R41 of the target stands out at this site: a positively charged residue on a helix, beside a strand rich in apolar side chains (I9, I10, F11), and within reach of both a charged and a greasy partner. The target is eL31, a protein of the large ribosomal subunit, here from the TACK group of archaea. The binder is a nanobody, numbered sequentially along the chain shown. Every structure and every outcome below was computed by a model, and none was measured in an assay.

Target sequence: MSESKLDEIIFTVPLWKAYRTGRYRRAKKAILVLKEEILKRLKEDEGRIVIDQKLNQRIWARGIRKPPRKLLVKLRKQEDGKILVTLP

Starting nanobody: QVQLQESGGGLVMTGGSLRLSCAVSGRTSSLDFVAWFRQAPGKEREFVSGMNWKSGDLYSADSVKDRFTISRDKTKNTVYLQMNSLKPEDTAVYYCAAAKKVKLFAILRPESYDYWGQGTQVTVSS

Modelled complex:
Amino acid sequence: MSESKLDEIIFTVPLWKAYRTGRYRRAKKAILVLKEEILKRLKEDEGRIVIDQKLNQRIWARGIRKPPRKLLVKLRKQEDGKILVTLP
Amino acid sequence: QVQLQESGGGLVMTGGSLRLSCAVSGRTSSLDFVAWFRQAPGKEREFVSGMNWKSGDLYSADSVKDRFTISRDKTKNTVYLQMNSLKPEDTAVYYCAAAKKVKLFAILRPESYDYWGQGTQVTVSS
Repeated sequence: MSESKLDEIIFTVPLWKAYRTGRYRRAKKAILVLKEEILKRLKEDEGRIVIDQKLNQRIWARGIRKPPRKLLVKLRKQEDGKILVTLP
Repeated sequence: QVQLQESGGGLVMTGGSLRLSCAVSGRTSSLDFVAWFRQAPGKEREFVSGMNWKSGDLYSADSVKDRFTISRDKTKNTVYLQMNSLKPEDTAVYYCAAAKKVKLFAILRPESYDYWGQGTQVTVSS
């Protein structure tokens, strides 16, 4: 039954670039960096990035100034062209 | 052009560890992606873990994400698969594969890979 999930990949996303911005904007920047790093790897693949709420909460978990410097995520390509990004 | 040689397979008990090696030689600068696949008896080859050859970005299948780690020694052009907490269902022939060009989700498909090693047997016993 779980064998039907062939379009899932686990990826370690570097988020350190979020720390180049002012400390009060790091968590917000980390979300933008996350999307940007995933889009770079998609290249010619068409797709909208959809960030799962639990993943967003994880980035903010230690407050606005201390997002994780890298994050393990699951990427799932959906039939409608969306790229769903979740925690593993 | 590119040759791949796996080593490090063997017999190990459940819960044990093995480290596989893949020596990469030839025109390695042309490579985009290197990955480990495995094939259990009666099943198709499946993606295990891989890395972008240029950026070093790491990817894995969900089933092994907490147990297997891919790495590279650039000085030796060798790719490793560290396999921990092994289970009987990890029993398979493990293959190293390389692609000159591949889109992200295509890394899961064996047909996207241009070069393959001969495989190394990993057997996990109870």

In the starting model, binder D57 formed a salt bridge with target R41 and lay against F11, which Y59 also touched along with I9. The backbones of binder L58 and S60 hydrogen-bonded to those of T12 and I10, extending the target's strand. From CDR3, the long third loop, F105 reached a mixed patch of D7, I9, L42, L75, R76, K77 and I83, while L104, I107 and L108 all met I9. Each round below tested its mutations on the incumbent, the best design so far.

Round 1 tried L104S/L108H. Benchmarked against the incumbent, the variant was predicted to rank far lower for binding. L104 had covered I9 and R41, and L108 had covered D7 and I9; neither replacement settled into a reliable modelled position. Exchanging two apolar side chains for polar ones probably cost greasy contact with I9. The incumbent stayed.

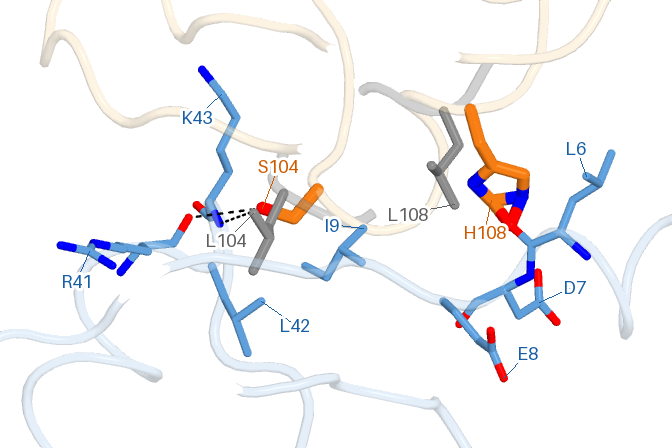
L104S/L108H, with the old side chains in gray, the new ones in orange and target residues including D7, I9 and R41 in blue. Each close-up shows one of several predicted models, with close polar atoms joined by dashes; the text counts only contacts that most of the models share.

Round 2 tried D57M/F105Y. As a result, predicted affinity decreased greatly, and the starting design remained the incumbent. Methionine has no charge to offer R41, and tyrosine brings a hydroxyl to the patch that F105 had filled. The model placed neither with confidence, so the two effects cannot be separated.

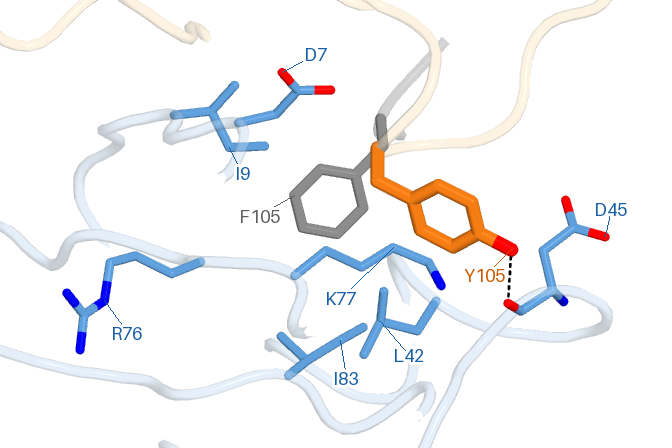
F105Y beside target residues D7, I9, L42, R76, K77 and I83.

Round 3 tried D57E/F105Y. The pair probably left the binder gripping the target less tightly, by a plain margin, and was not kept. E57 preserved the salt bridge with R41 but lost D57's contact with F11. Y105 left its former patch and hydrogen-bonded to E44 instead. Losing that broad contact is a likely reason for the drop.

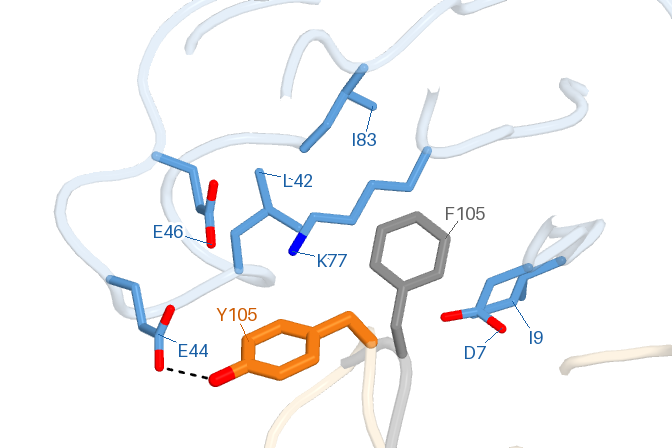
F105Y beside target residues D7, I9, L42, E44, K77 and I83.

Round 4 tried F105Y/I107M. Under this pair, predicted affinity for the target went down sharply, so the incumbent stood. I107 had touched I9, and methionine is also apolar, so that exchange was chemically mild. Neither new side chain was positioned reliably, and the contacts do not explain the size of the fall.

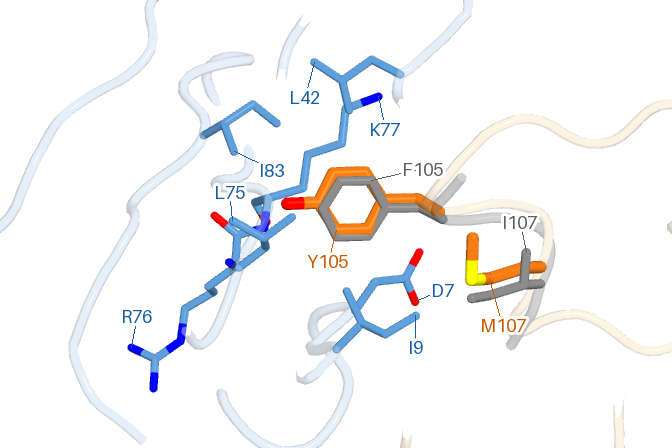
F105Y/I107M beside target residues D7, I9, L42, L75 and I83.

Round 5 tried D57A/Y59R. Relative to the incumbent, the pair was predicted to weaken the association with the target greatly, and it was dropped. D57's negative charge had answered R41, and Y59 had covered I9 and F11. The variant removed that charge and added a positive one nearby, so repulsion from R41 is a plausible cause, though the modelled pose was unreliable.

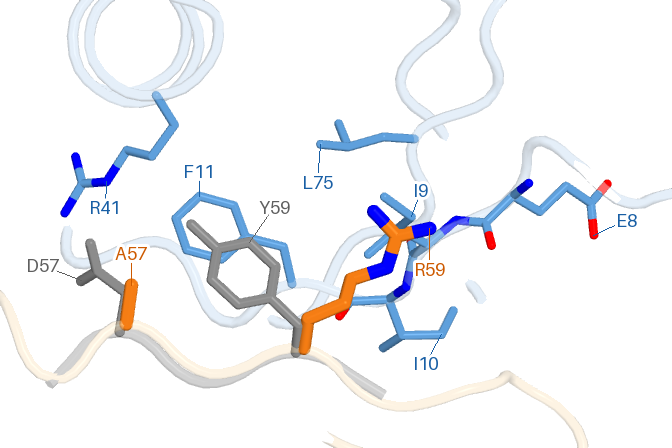
D57A/Y59R laid onto the earlier design's pose, beside target residues I9, F11 and R41.

Round 6 tried K103N/F105Y. This double substitution was predicted to reduce affinity for the target, plainly rather than drastically, and the incumbent held. K103 had rested against the acidic E44 and D45; N103 made only marginal contact, with R41, L42 and K43. Y105 kept much of the old patch, lost I9, and hydrogen-bonded to the backbone of R76 and K77. Those new bonds evidently did not make up for the other changes in the model.

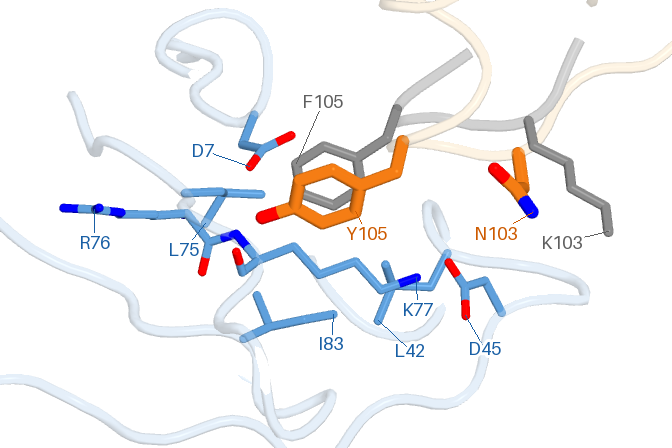
K103N/F105Y beside target residues D7, L42, D45, L75, R76, K77 and I83.

Round 7 tried K103G/I107M. Benchmarked against the incumbent, the variant was predicted to rank higher for binding, and it became the new incumbent. G103 gave up the lysine's contact with E44 and D45, while M107 kept its hold on I9. Around them, L104's backbone now hydrogen-bonded to that of R41, its side chain reached L75, and F47 met I9, although L104 and F105 let go of I9. Glycine's small size may have let the loop settle closer, but the two mutations were not tested apart.

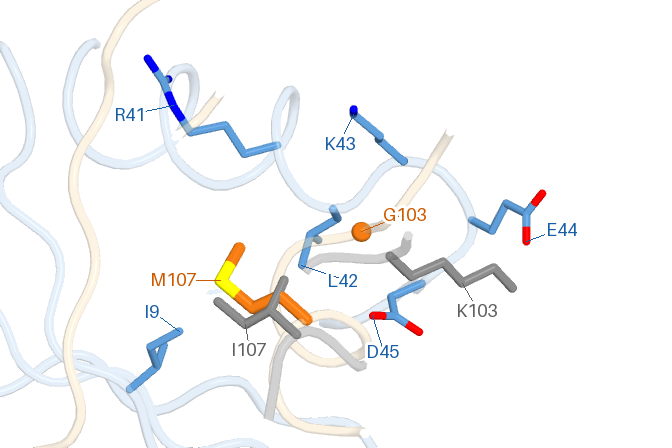
K103G/I107M beside target residues I9, R41, L42, K43, E44 and D45.

Round 8 tried Y59F/F105Y on this new incumbent. As a result, predicted affinity decreased greatly, and the variant was set aside. F59 kept I9 and F11 and added R41. Y105 hydrogen-bonded to the backbone of K77 but lost L42, L75 and R76, and this reduced contact is the likelier weakness.

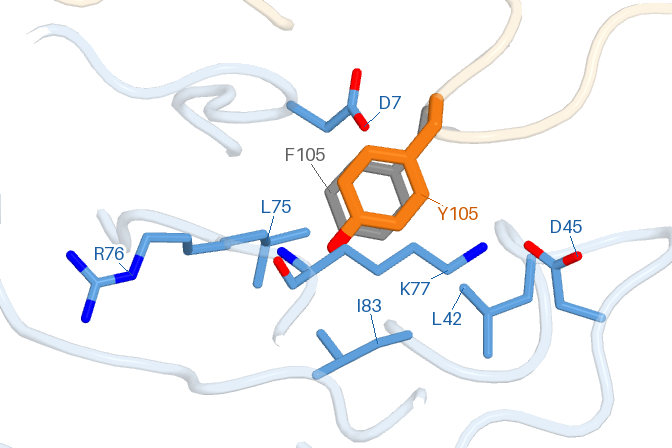
F105Y beside target residues D7, L42, L75, R76, K77 and I83.

Round 9 tried L104I/L108V. The pair probably left the binder holding the target less tightly, a plain loss, and the incumbent remained. I104 kept the backbone bond to R41 and touched more of the target than L104 had, adding I9 and F11. V108 kept I9 but lost D7, perhaps because valine is shorter than leucine.

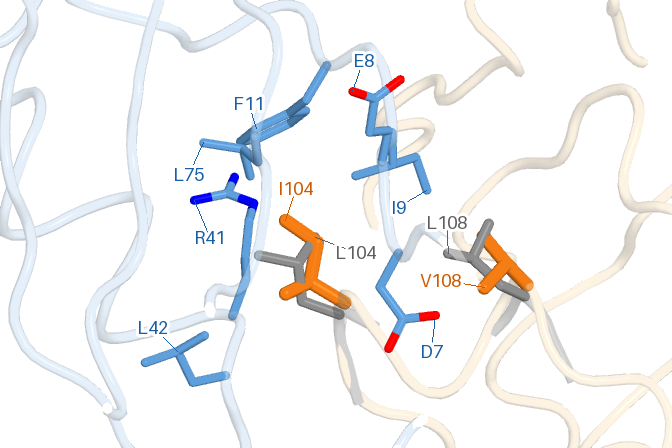
L104I/L108V beside target residues D7, I9, F11, R41, L42 and L75.

Round 10 tried Y59R/L104Q. Under these mutations, predicted affinity for the target went down sharply, and they were not carried forward. L104 had rested against L42 and L75, where glutamine is a polar substitute, and R59 again brought positive charge towards R41. Either could have hurt; no dependable pose showed which.

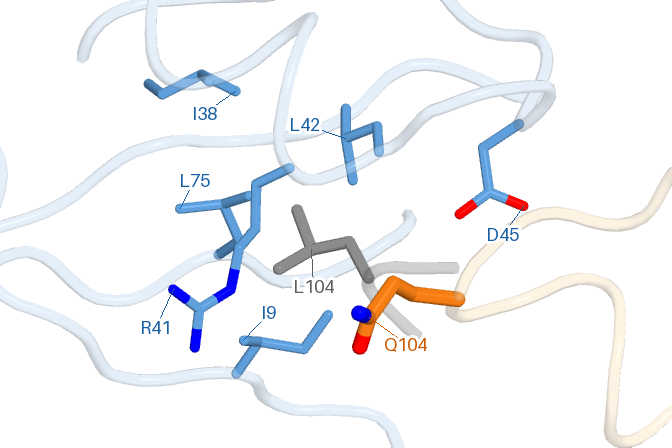
L104Q beside target residues I9, I38, R41, L42, D45 and L75.

Round 11 tried L104I/L108A. Relative to the incumbent, the pair was predicted to weaken the association with the target greatly, so nothing changed. L104I had also appeared in round 9, with valine at 108 and a smaller loss. The difference therefore points to residue 108, where alanine probably offers too little apolar surface to I9.

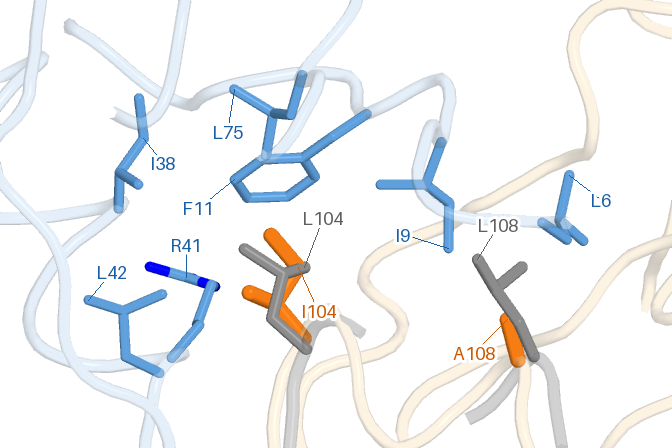
L104I/L108A beside target residues I9, F11, I38, R41, L42 and L75.

Round 12 tried K101G/L108H. The double substitution was predicted to reduce affinity for the target greatly, and the incumbent stayed. K101 had formed a salt bridge with E44, which glycine cannot make, and histidine again put a polar ring where L108 had met D7 and I9. The pose was too uncertain to divide the blame.

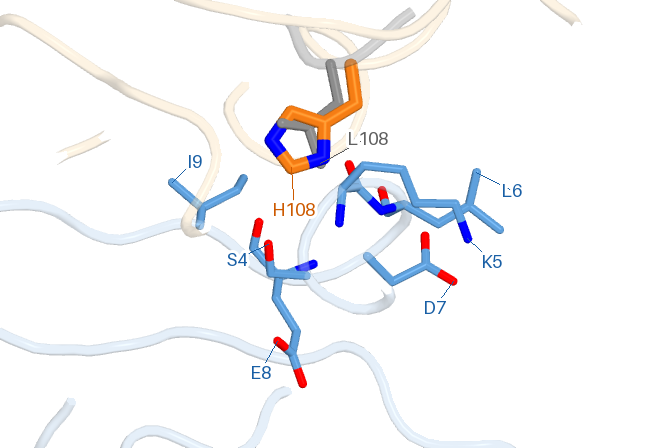
L108H beside target residues L6, D7, E8 and I9.

Round 13 tried L58S/G103F. Benchmarked against the incumbent, the variant was predicted to rank far lower for binding, and it was rejected. S58 touched the target as lightly as L58 had. F103 gained L42 and K43, yet the salt bridge from D32 to K43 vanished, as did the contacts of F47 with I9 and D57 with F11. The bulky ring may have pushed its neighbours out of place.

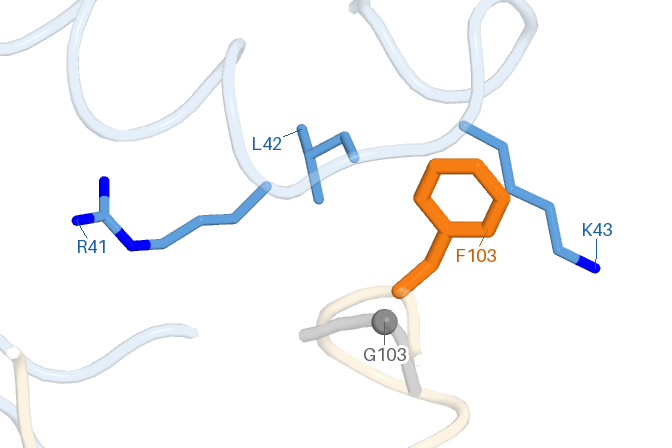
G103F beside target residues R41, L42 and K43.

Round 14 tried D32Y/L58T. As a result, predicted affinity held at about the same level, and the incumbent was retained. Y32 lost the salt bridge with K43 but lay against the same lysine, a contact that may have compensated. T58 still met the strand only lightly, and D57 no longer touched F11.

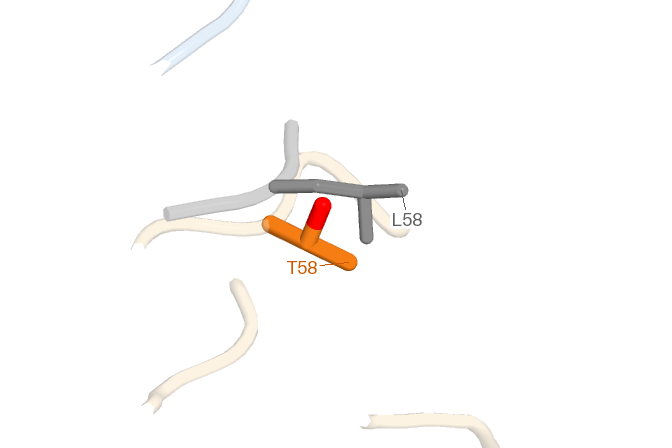
L58T, with no target residue close enough to be drawn.

Round 15 tried D57G/L104F. The pair probably left the binder holding the target about as tightly, and it was not adopted. G57 lost both the salt bridge with R41 and the contact with F11. F104 spread over I9, F11, R41, L42 and L75, and this broad aromatic contact may have offset the lost charge.

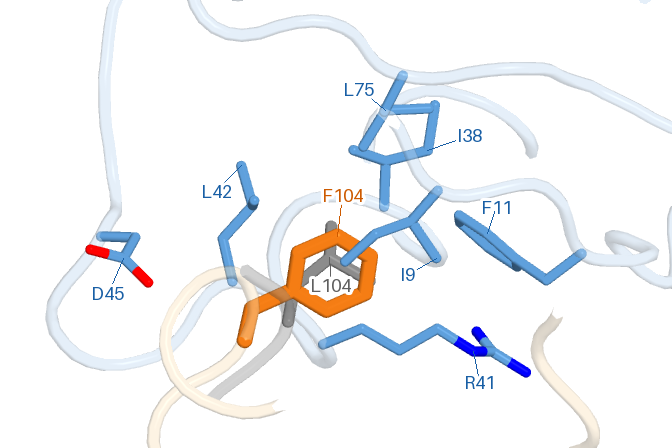
L104F beside target residues I9, F11, R41, L42, D45 and L75.

Round 16 tried F33I/V102A. Under this pair, predicted affinity for the target went up, and the variant became the incumbent. Residue 33 made no steady contact before or after, and residue 102 kept its backbone hydrogen bond to K43. The visible gains lay next door, where the backbones of L104 and F105 both hydrogen-bonded to D45. How the mutations produced them is not clear from the contacts.

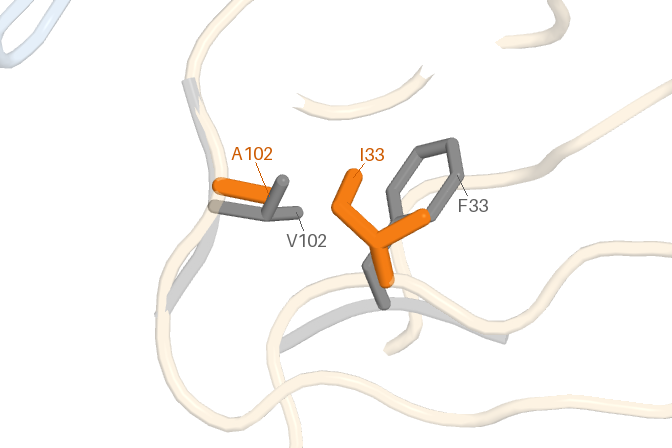
F33I/V102A, with no target residue close enough to be drawn.

The best design overall was therefore the round 16 variant, carrying F33I, V102A, K103G and I107M. It was predicted to bind far better than the start, with moderate confidence in its modelled interface.

Final nanobody: QVQLQESGGGLVMTGGSLRLSCAVSGRTSSLDIVAWFRQAPGKEREFVSGMNWKSGDLYSADSVKDRFTISRDKTKNTVYLQMNSLKPEDTAVYYCAAAKKAGLFAMLRPESYDYWGQGTQVTVSS

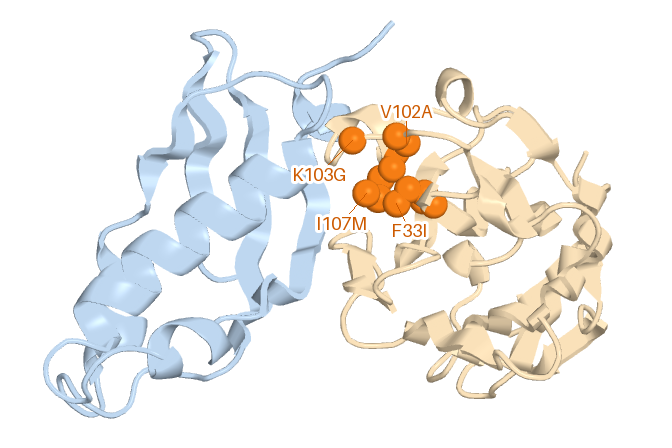
The whole final complex, with the target in pale blue, the binder in pale orange and the side chains that differ from the start as orange spheres.

For this target, the predictions favor an apolar core in CDR3 framed by well-placed charges. Position 105 wants phenylalanine: tyrosine accompanied a loss in all five rounds that tried it, even when it gained hydrogen bonds, though never alone. Position 108 wants leucine, since valine, alanine and histidine all came with losses. Position 104 wants a large apolar side chain; serine and glutamine came with steep falls, while phenylalanine broke even alongside D57G. At 107, methionine served at least as well as isoleucine in the company of G103.

Facing R41, an acid at 57 is the safer choice, although glycine was tolerated beside F104. Tyrosine at 59 suits I9 and F11, and arginine there is best avoided. Lysine at 101 can pair with E44, but its value was never isolated. At 103 the predictions favor glycine over a bulky ring, and small changes at 33 and 102 can help without new side-chain contacts of their own. Because nearly every lesson comes from paired mutations, each is best treated as a strong hint to be tested singly.